# Nanobody mutants against FlgC

Target, the flagellar basal body rod protein FlgC from Hyphomicrobiales: MSLFSAMSIARSGLDASTRRLEAAASNIANQRTTGPVPGADGATTAYRALAVRETDLPGGGVRTEIVPRSPGWTVEPGPGDPNADERGLVAAPNVDIVTETSDLLMARIGYAAAAKVMKVADDMQKTATDMFV

Starting nanobody, numbered sequentially along the chain: EVQLVESGGGLVQPGGSLRLSCAASGFTISNYYMAWFRQAPGKEREFVAESTPRGTAKYGASVVGRFTMSRDDSKNTVYLQMNSLRAEDTAVYYCAAIRASSYVDDFVYWGQGTLVTVSS

Predicted complex (target, then binder):
Amino acid sequence: MSLFSAMSIARSGLDASTRRLEAAASNIANQRTTGPVPGADGATTAYRALAVRETDLPGGGVRTEIVPRSPGWTVEPGPGDPNADERGLVAAPNVDIVTETSDLLMARIGYAAAAKVMKVADDMQKTATDMFV
Amino acid sequence: EVQLVESGGGLVQPGGSLRLSCAASGFTISNYYMAWFRQAPGKEREFVAESTPRGTAKYGASVVGRFTMSRDDSKNTVYLQMNSLRAEDTAVYYCAAIRASSYVDDFVYWGQGTLVTVSS
């Protein structure tokens, strides 16, 4: 594995961690952004929870996409919610706050790790350059 | 080898009930969202229900109030209790699993399905 490959892998990890932070933060901020339960006669304005798709790249590293979770919303009780139907039900984002909080923490750890790899690789490259001076 | 094996499908009259089971092997369901999907002939696959690893169940609009999902981690099995069945519930029902992580958007493991037919 070359030094350039290690830096490229680390950069992809920084990007992946950033996208995970974005998705988890958006899901947490919108966890109560409900909409009416959709029927044949309407769409819902409920926030659709986000997920992150990671695909391993040949030679290491990852490609990262933010995609809608499947499903992005589910039906749940919403007592007092203006969007509630006659049964008291709403379309609510498919957000599990425990999972989102854990993912936020893991993404921060992943970012810090990738940043350290970038720093080490930069330091090694500087040392090699100094040997030629 | 990972397997999800559904059982409990069959023929039932409208207004009747069925209980589906999905037994998992090759992995433990404790770290997975478990879900039920269904596909009627000529239609796209439809979300029915999902259970978080902690056992919180969530439902699609077409089944809420009629279906109840549960899990038994000690038996590595999930269940779908289907009440007040309608002709529109006729489909092949699939059990699925996805690791409890926002890193993956697609269900990883799928069963072969069990047929539920609701007719007079």

All structures and binding effects here, however plausible, are computed and not measured.

## Mutant 1

Q: In the binder's CDR3, S101 grazes target D103, while S102 hydrogen-bonds to D103 and pairs backbones with target V52. Is predicted binding diminished by S101→T with S102→R?

A: No, it is enhanced, and this mutant becomes the parent, the best design so far. T101 has no steady contact and R102 only brushes D103, so the contacts do not explain the gain.

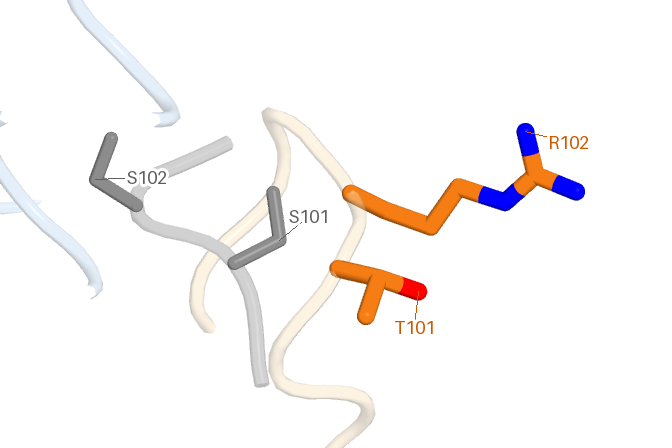
S101→T and S102→R, with old side chains gray and new ones orange; target residues, blue in close-ups, are too distant to appear. The close-ups each come from a single predicted structure, whose polar contacts are dashed; the text follows the consensus of the predictions, so the two can differ.

## Mutant 2

Q: The binder's E50, in CDR2, lightly touches target loop residues P71 and N94. Evaluate E50→D: is a better, worse or equivalent binder predicted?

A: A far worse binder, with no reliable pose. Aspartate keeps the charge but is one carbon shorter, so reach may matter here.

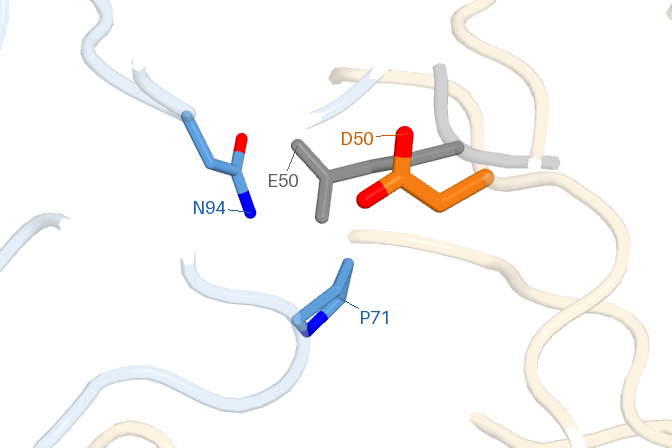
E50→D beside target P71 and N94.

## Mutant 3

Q: Near the binder's E50, K58 in CDR2 rests on target T74, forms a salt bridge with E76, and hydrogen-bonds to N94 and the V95 backbone. Is E50→Y with K58→M predicted to strengthen binding?

A: No, it gets much weaker, and the mutant cannot be placed confidently. Methionine cannot reproduce lysine's polar bonds and tyrosine may crowd the site, but their effects cannot be separated.

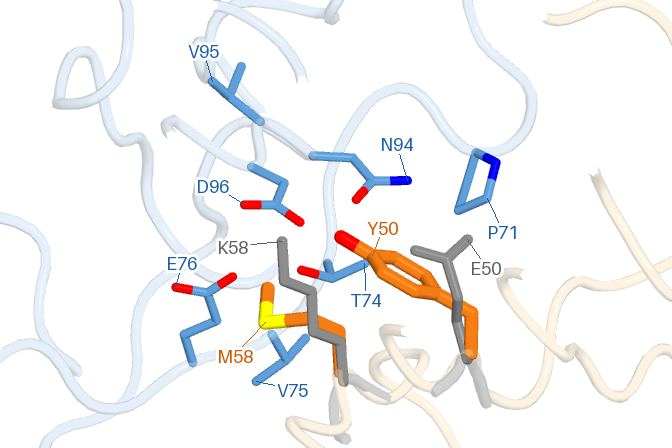
E50→Y and K58→M, overlaid on the parent's pose near target P71, T74, E76 and N94.

## Mutant 4

Q: In the binder's CDR2, R54 forms a salt bridge with target D96 and lies against V98, while Y59 pairs backbones with target V75. Evaluate the effect of R54→G with Y59→K on predicted affinity.

A: Affinity decreases sharply, and no dependable pose emerges. Glycine removes both the charge and the packing surface, a plausible cause, though K59 may contribute.

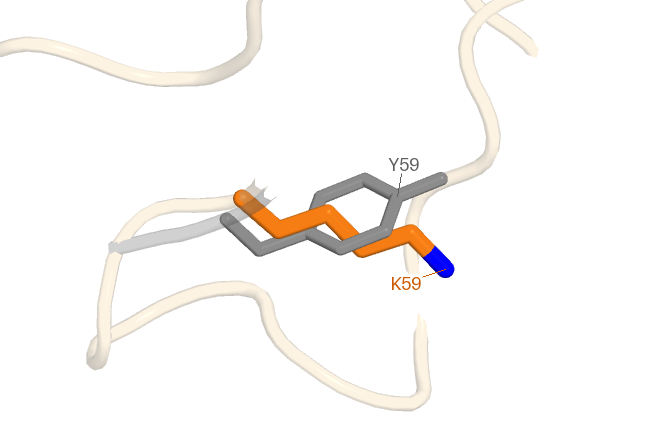
Y59→K, with no target residue near enough to draw.

## Mutant 5

Q: The parent's K58 engages target T74, E76, N94 and V95. Is the K58→T mutant predicted to be a weaker or stronger partner?

A: Much weaker, it appears, and its placement is uncertain. Threonine is short and neutral, probably unable to span lysine's partners.

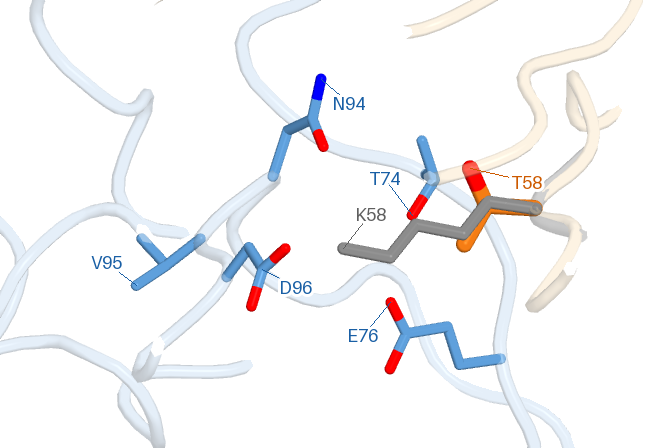
K58→T, overlaid on the parent's pose by target T74, E76 and N94.

## Mutant 6

Q: The binder's T52 (CDR2) just reaches target D96, and its F107 (CDR3) skims target S70. Is predicted binding diminished by T52→S with F107→L?

A: Yes, greatly, with no trustworthy pose. Such faint contacts do not explain the loss; either residue might support the binder's own loops.

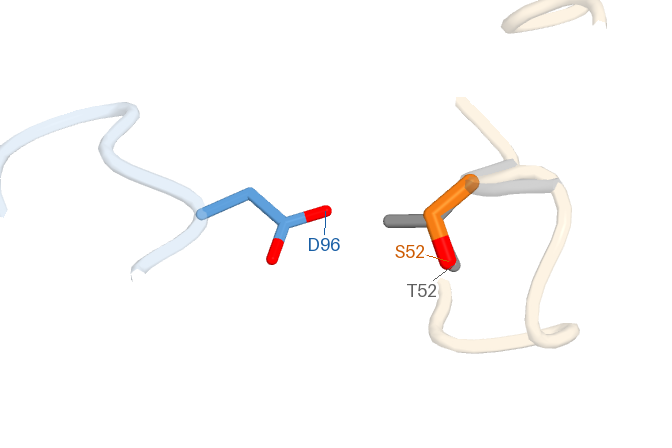
T52→S, overlaid on the parent's pose by target D96.

## Mutant 7

Q: The binder's Y59 pairs backbones with target V75, and its V104 (CDR3) grazes target strand residues V52 and E54. Evaluate Y59→H with V104→T: better, worse or equivalent in prediction?

A: Worse. H59 keeps the backbone bond and T104 the same light contacts, leaving the decline unexplained.

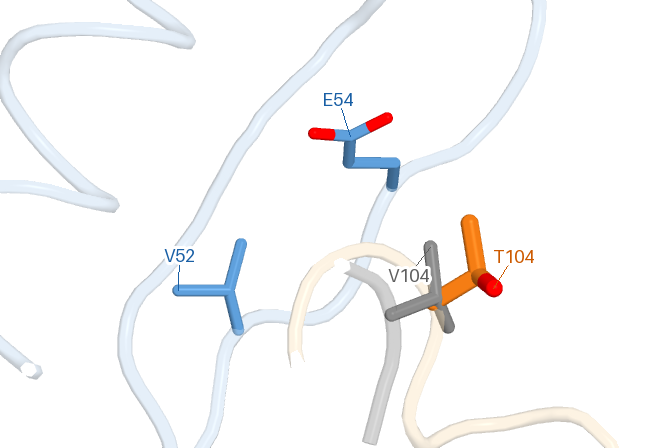
V104→T beside target V52 and E54.

## Mutant 8

Q: The binder's R54 meets target D96 and V98. Is R54→S predicted to strengthen the binder's hold?

A: No, binding gets weaker. S54 makes no lasting contact, although binder D105 now rests on target V67. Arginine probably helps by offering a positive tip to the aspartate and a long stem to the valine.

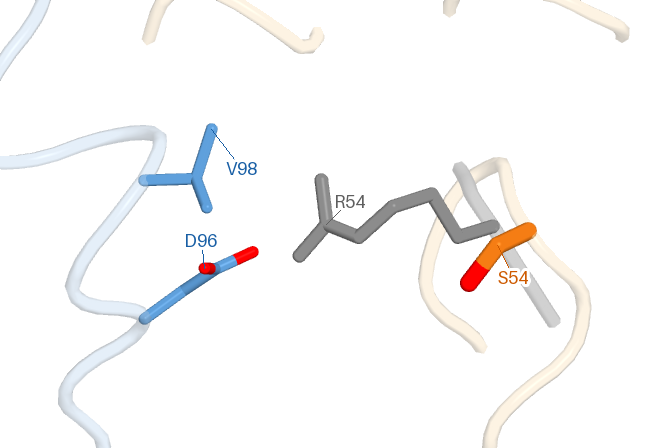
R54→S beside target D96 and V98.

## Mutant 9

Q: The binder's K58 lies on target T74 and bonds with E76, N94 and V95. Evaluate the effect of K58→Y on predicted affinity.

A: Affinity decreases steeply, and the pose is unresolved. A large neutral ring apparently replaces the flexible, charged lysine no better than a small side chain does.

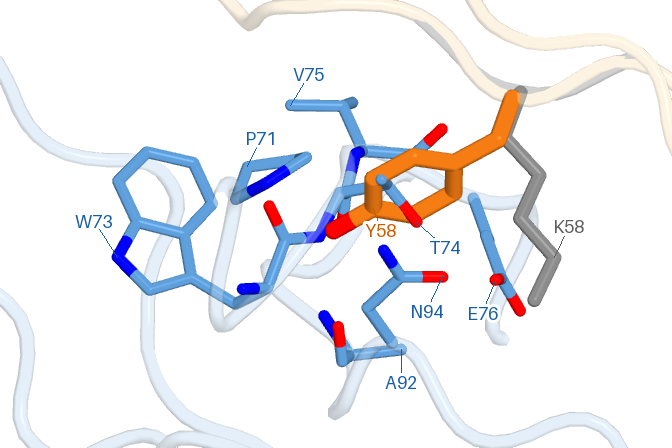
K58→Y, overlaid on the parent's pose by target T74, E76 and N94.

## Mutant 10

Q: The parent's R54 contacts target D96 and V98, and its F107 brushes target S70. Is R54→Y with F107→H predicted to give a weaker or stronger partner?

A: Far weaker, it appears, with no convincing pose. Tyrosine cannot form the salt bridge to D96, but the drop exceeds that of R54→S, so its bulk or H107 may add to the cost.

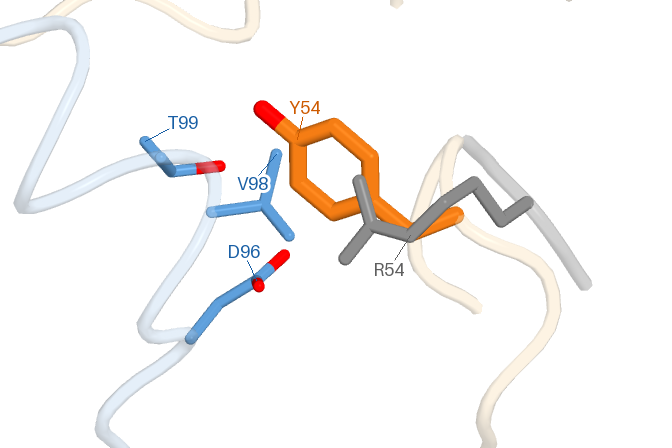
R54→Y, overlaid on the parent's pose by target D96, V98 and T99.

## Mutant 11

Q: Besides touching target T74, N94 and V95, the binder's K58 pairs with E76. Is predicted binding diminished in the K58→E mutant?

A: Yes, severely, and no pose is credible. Glutamate would face another negative charge at E76. Since neutral replacements also fare badly, losing lysine's amine is the likely common cause.

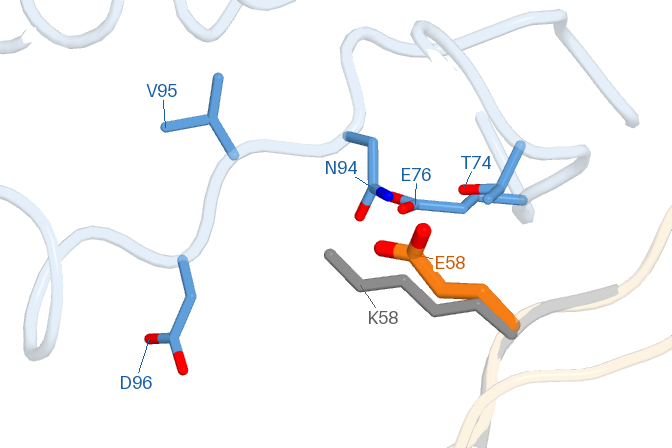
K58→E, overlaid on the parent's pose by target T74, E76 and N94.

## Mutant 12

Q: The binder's Y33 (CDR1) hydrogen-bonds to target D96 and T99, and its D105 (CDR3) grazes target A51 and V52. Evaluate Y33→G with D105→E: is the predicted binder better, worse or equivalent?

A: Far worse, without a reliable pose. Glycine strips away the ring and its bonds, though the longer acid at 105 could also be responsible.

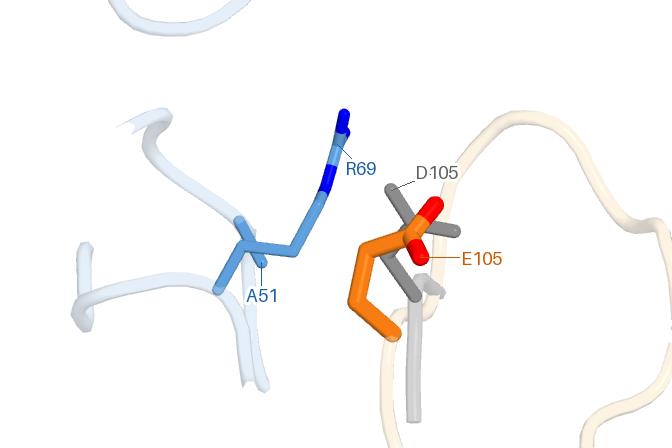
D105→E beside target A51 and R69.

## Mutant 13

Q: The parent's Y33 bonds to target D96 and T99, while its F107 sits at the edge of target S70. Does Y33→W with F107→D strengthen predicted binding?

A: No, it gets much weaker, and the mutant has no settled placement. One edit enlarges a ring and the other trades a ring for a charge; this pair alone cannot show which matters.

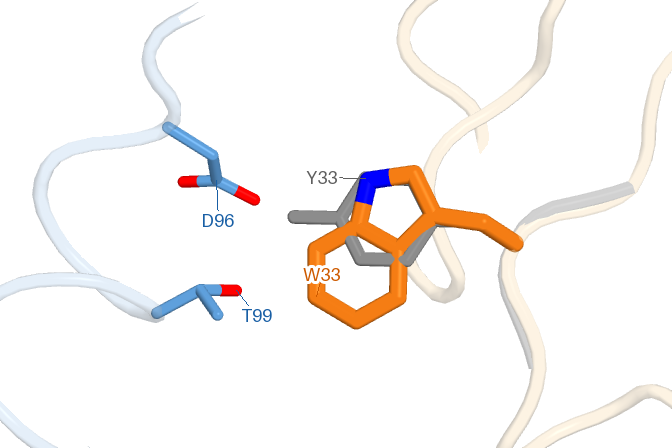
Y33→W, overlaid on the parent's pose by target D96 and T99.

## Mutant 14

Q: Again the binder's Y33 starts out bonded to target D96 and T99. Evaluate the effect of Y33→W alone on predicted affinity.

A: Affinity increases, and this is the new parent. W33 packs against D96 and T99, where its broader ring may outweigh the lost hydrogen bonds. In CDR3, R102 gains a backbone hydrogen bond to target R69 and packing on T99, and Y103 pairs backbones with target V52. The comparison implicates F107→D in mutant 13's loss.

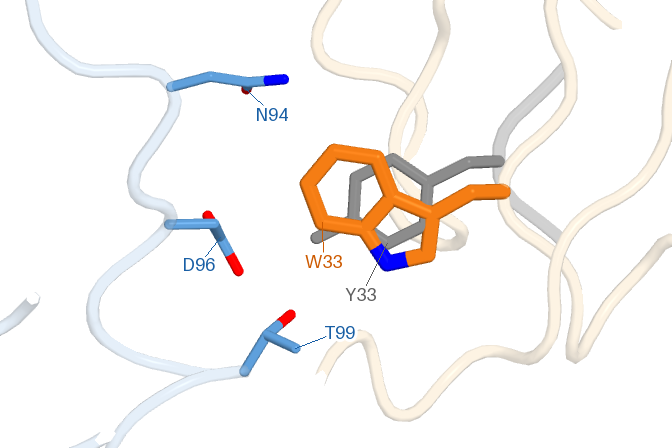
Y33→W beside target N94, D96 and T99.

## Mutant 15

Q: The binder's R102 bonds through its backbone to target R69 and D103, and lies against T99 and the like-charged R69. Binder D106 has no steady contact. Is R102→K with D106→A predicted to give a weaker or stronger partner?

A: Much weaker, it appears. K102 merely brushes target V52, and A106 makes no stable contact. The loop's contacts shift: binder Y103, V104 and D105 lose target D103, E54 and A51 respectively, while gaining contacts with V52 or V67. Either edit could be disturbing CDR3's shape.

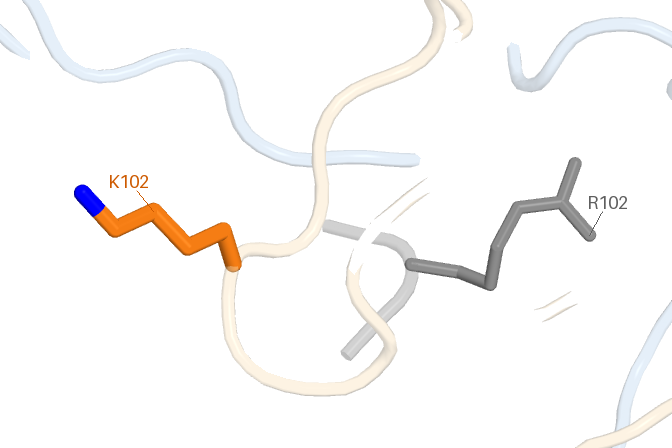
R102→K, with no target residue near enough to draw.

## Mutant 16

Q: The binder's V104 rests on target E54, while its D105 packs against target A51, R69 and S70 and hydrogen-bonds to the S70 backbone. Is predicted binding diminished by V104→L with D105→L?

A: Yes, it is diminished. L104 only skims V52 and E54, while L105 keeps A51 and pairs backbones with V52. Both position 105 and binder F107 lose S70, so drifting from that target loop may be the cost.

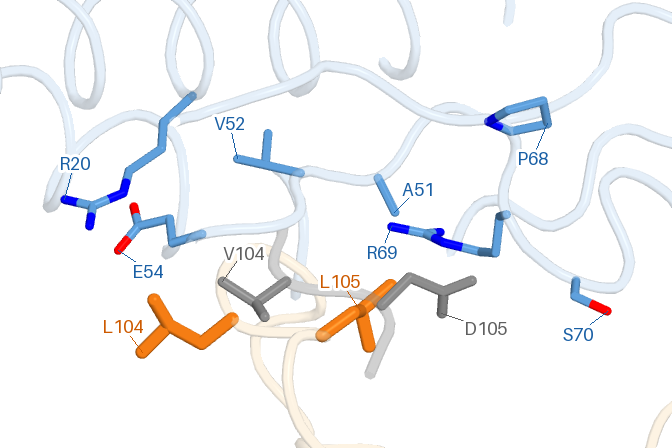
V104→L and D105→L beside target A51, V52, E54, R69 and S70.

## Mutant 17

Q: The binder's Y103 (CDR3) packs on target helix residues R20 and D103, and its backbone bonds to target V52 and D103. Evaluate Y103→F: better, worse or equivalent in prediction?

A: About equivalent, so the parent stays. F103 keeps the packing and the V52 pairing and adds packing on V52, though its bond to D103 goes, as does binder D105's contact with target A51. The hydroxyl seems dispensable.

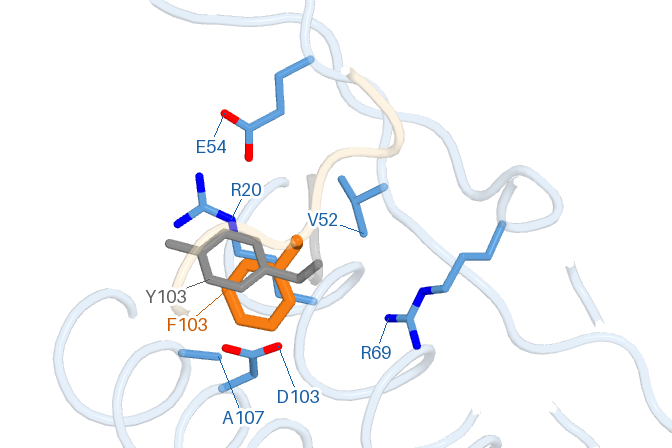
Y103→F beside target R20, V52 and D103.

## Mutant 18

Q: The parent's D105 touches target A51, R69 and S70, bonding to the S70 backbone. Is D105→P predicted to strengthen binding?

A: Yes, and the edit is kept. P105 nestles against target strand residues A51, R53 and V67 and pairs backbones with S70. Binder W33, T101 and R102 gain hydrogen bonds to target T99, D103 and the S70 backbone respectively, while binder V104 and F107 lose their packing. Proline's compact ring may suit this patch and stiffen CDR3 in a useful shape.

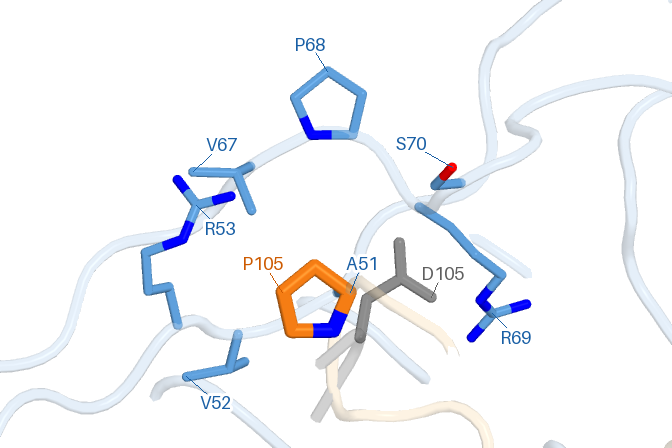
D105→P beside target A51, R53, V67 and S70.

## What FlgC wants from a binder

The best design is mutant 18, carrying Y33→W, S101→T, S102→R and D105→P: EVQLVESGGGLVQPGGSLRLSCAASGFTISNYWMAWFRQAPGKEREFVAESTPRGTAKYGASVVGRFTMSRDDSKNTVYLQMNSLRAEDTAVYYCAAIRATRYVPDFVYWGQGTLVTVSS

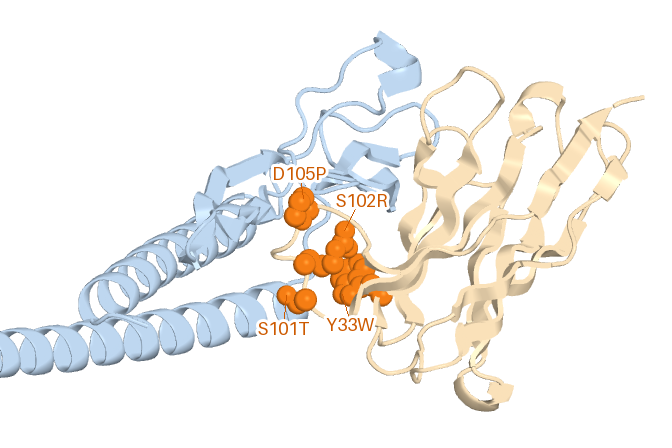
The final complex, with the target pale blue, the binder pale orange and the changed side chains as orange spheres.

This design has a confidently modelled interface and is predicted to bind far better than the start.

The predictions favor tryptophan at binder position 33, against target D96 and T99. In CDR2 they favor long, charged side chains: E50 and K58 bonding to target N94, and R54 pairing with target D96. Binder Y59 adds a backbone bond to target V75, while framework residues F47, A61 and V64 cover target P71, W73, T74, V75 and L89.

In CDR3 they favor T101 and R102, introduced together, near target D103; tyrosine or phenylalanine at 103, against target R20; and proline at 105, against target A51, R53 and V67. Backbone bonds to target V52 and S70 secure this loop, and binder D106 forms a salt bridge with target R53.

The predictions argue against shortening the binder's E50 or replacing its R54 or K58. Changing F107 also looks risky despite its slight contact, although it is only ever edited alongside another residue.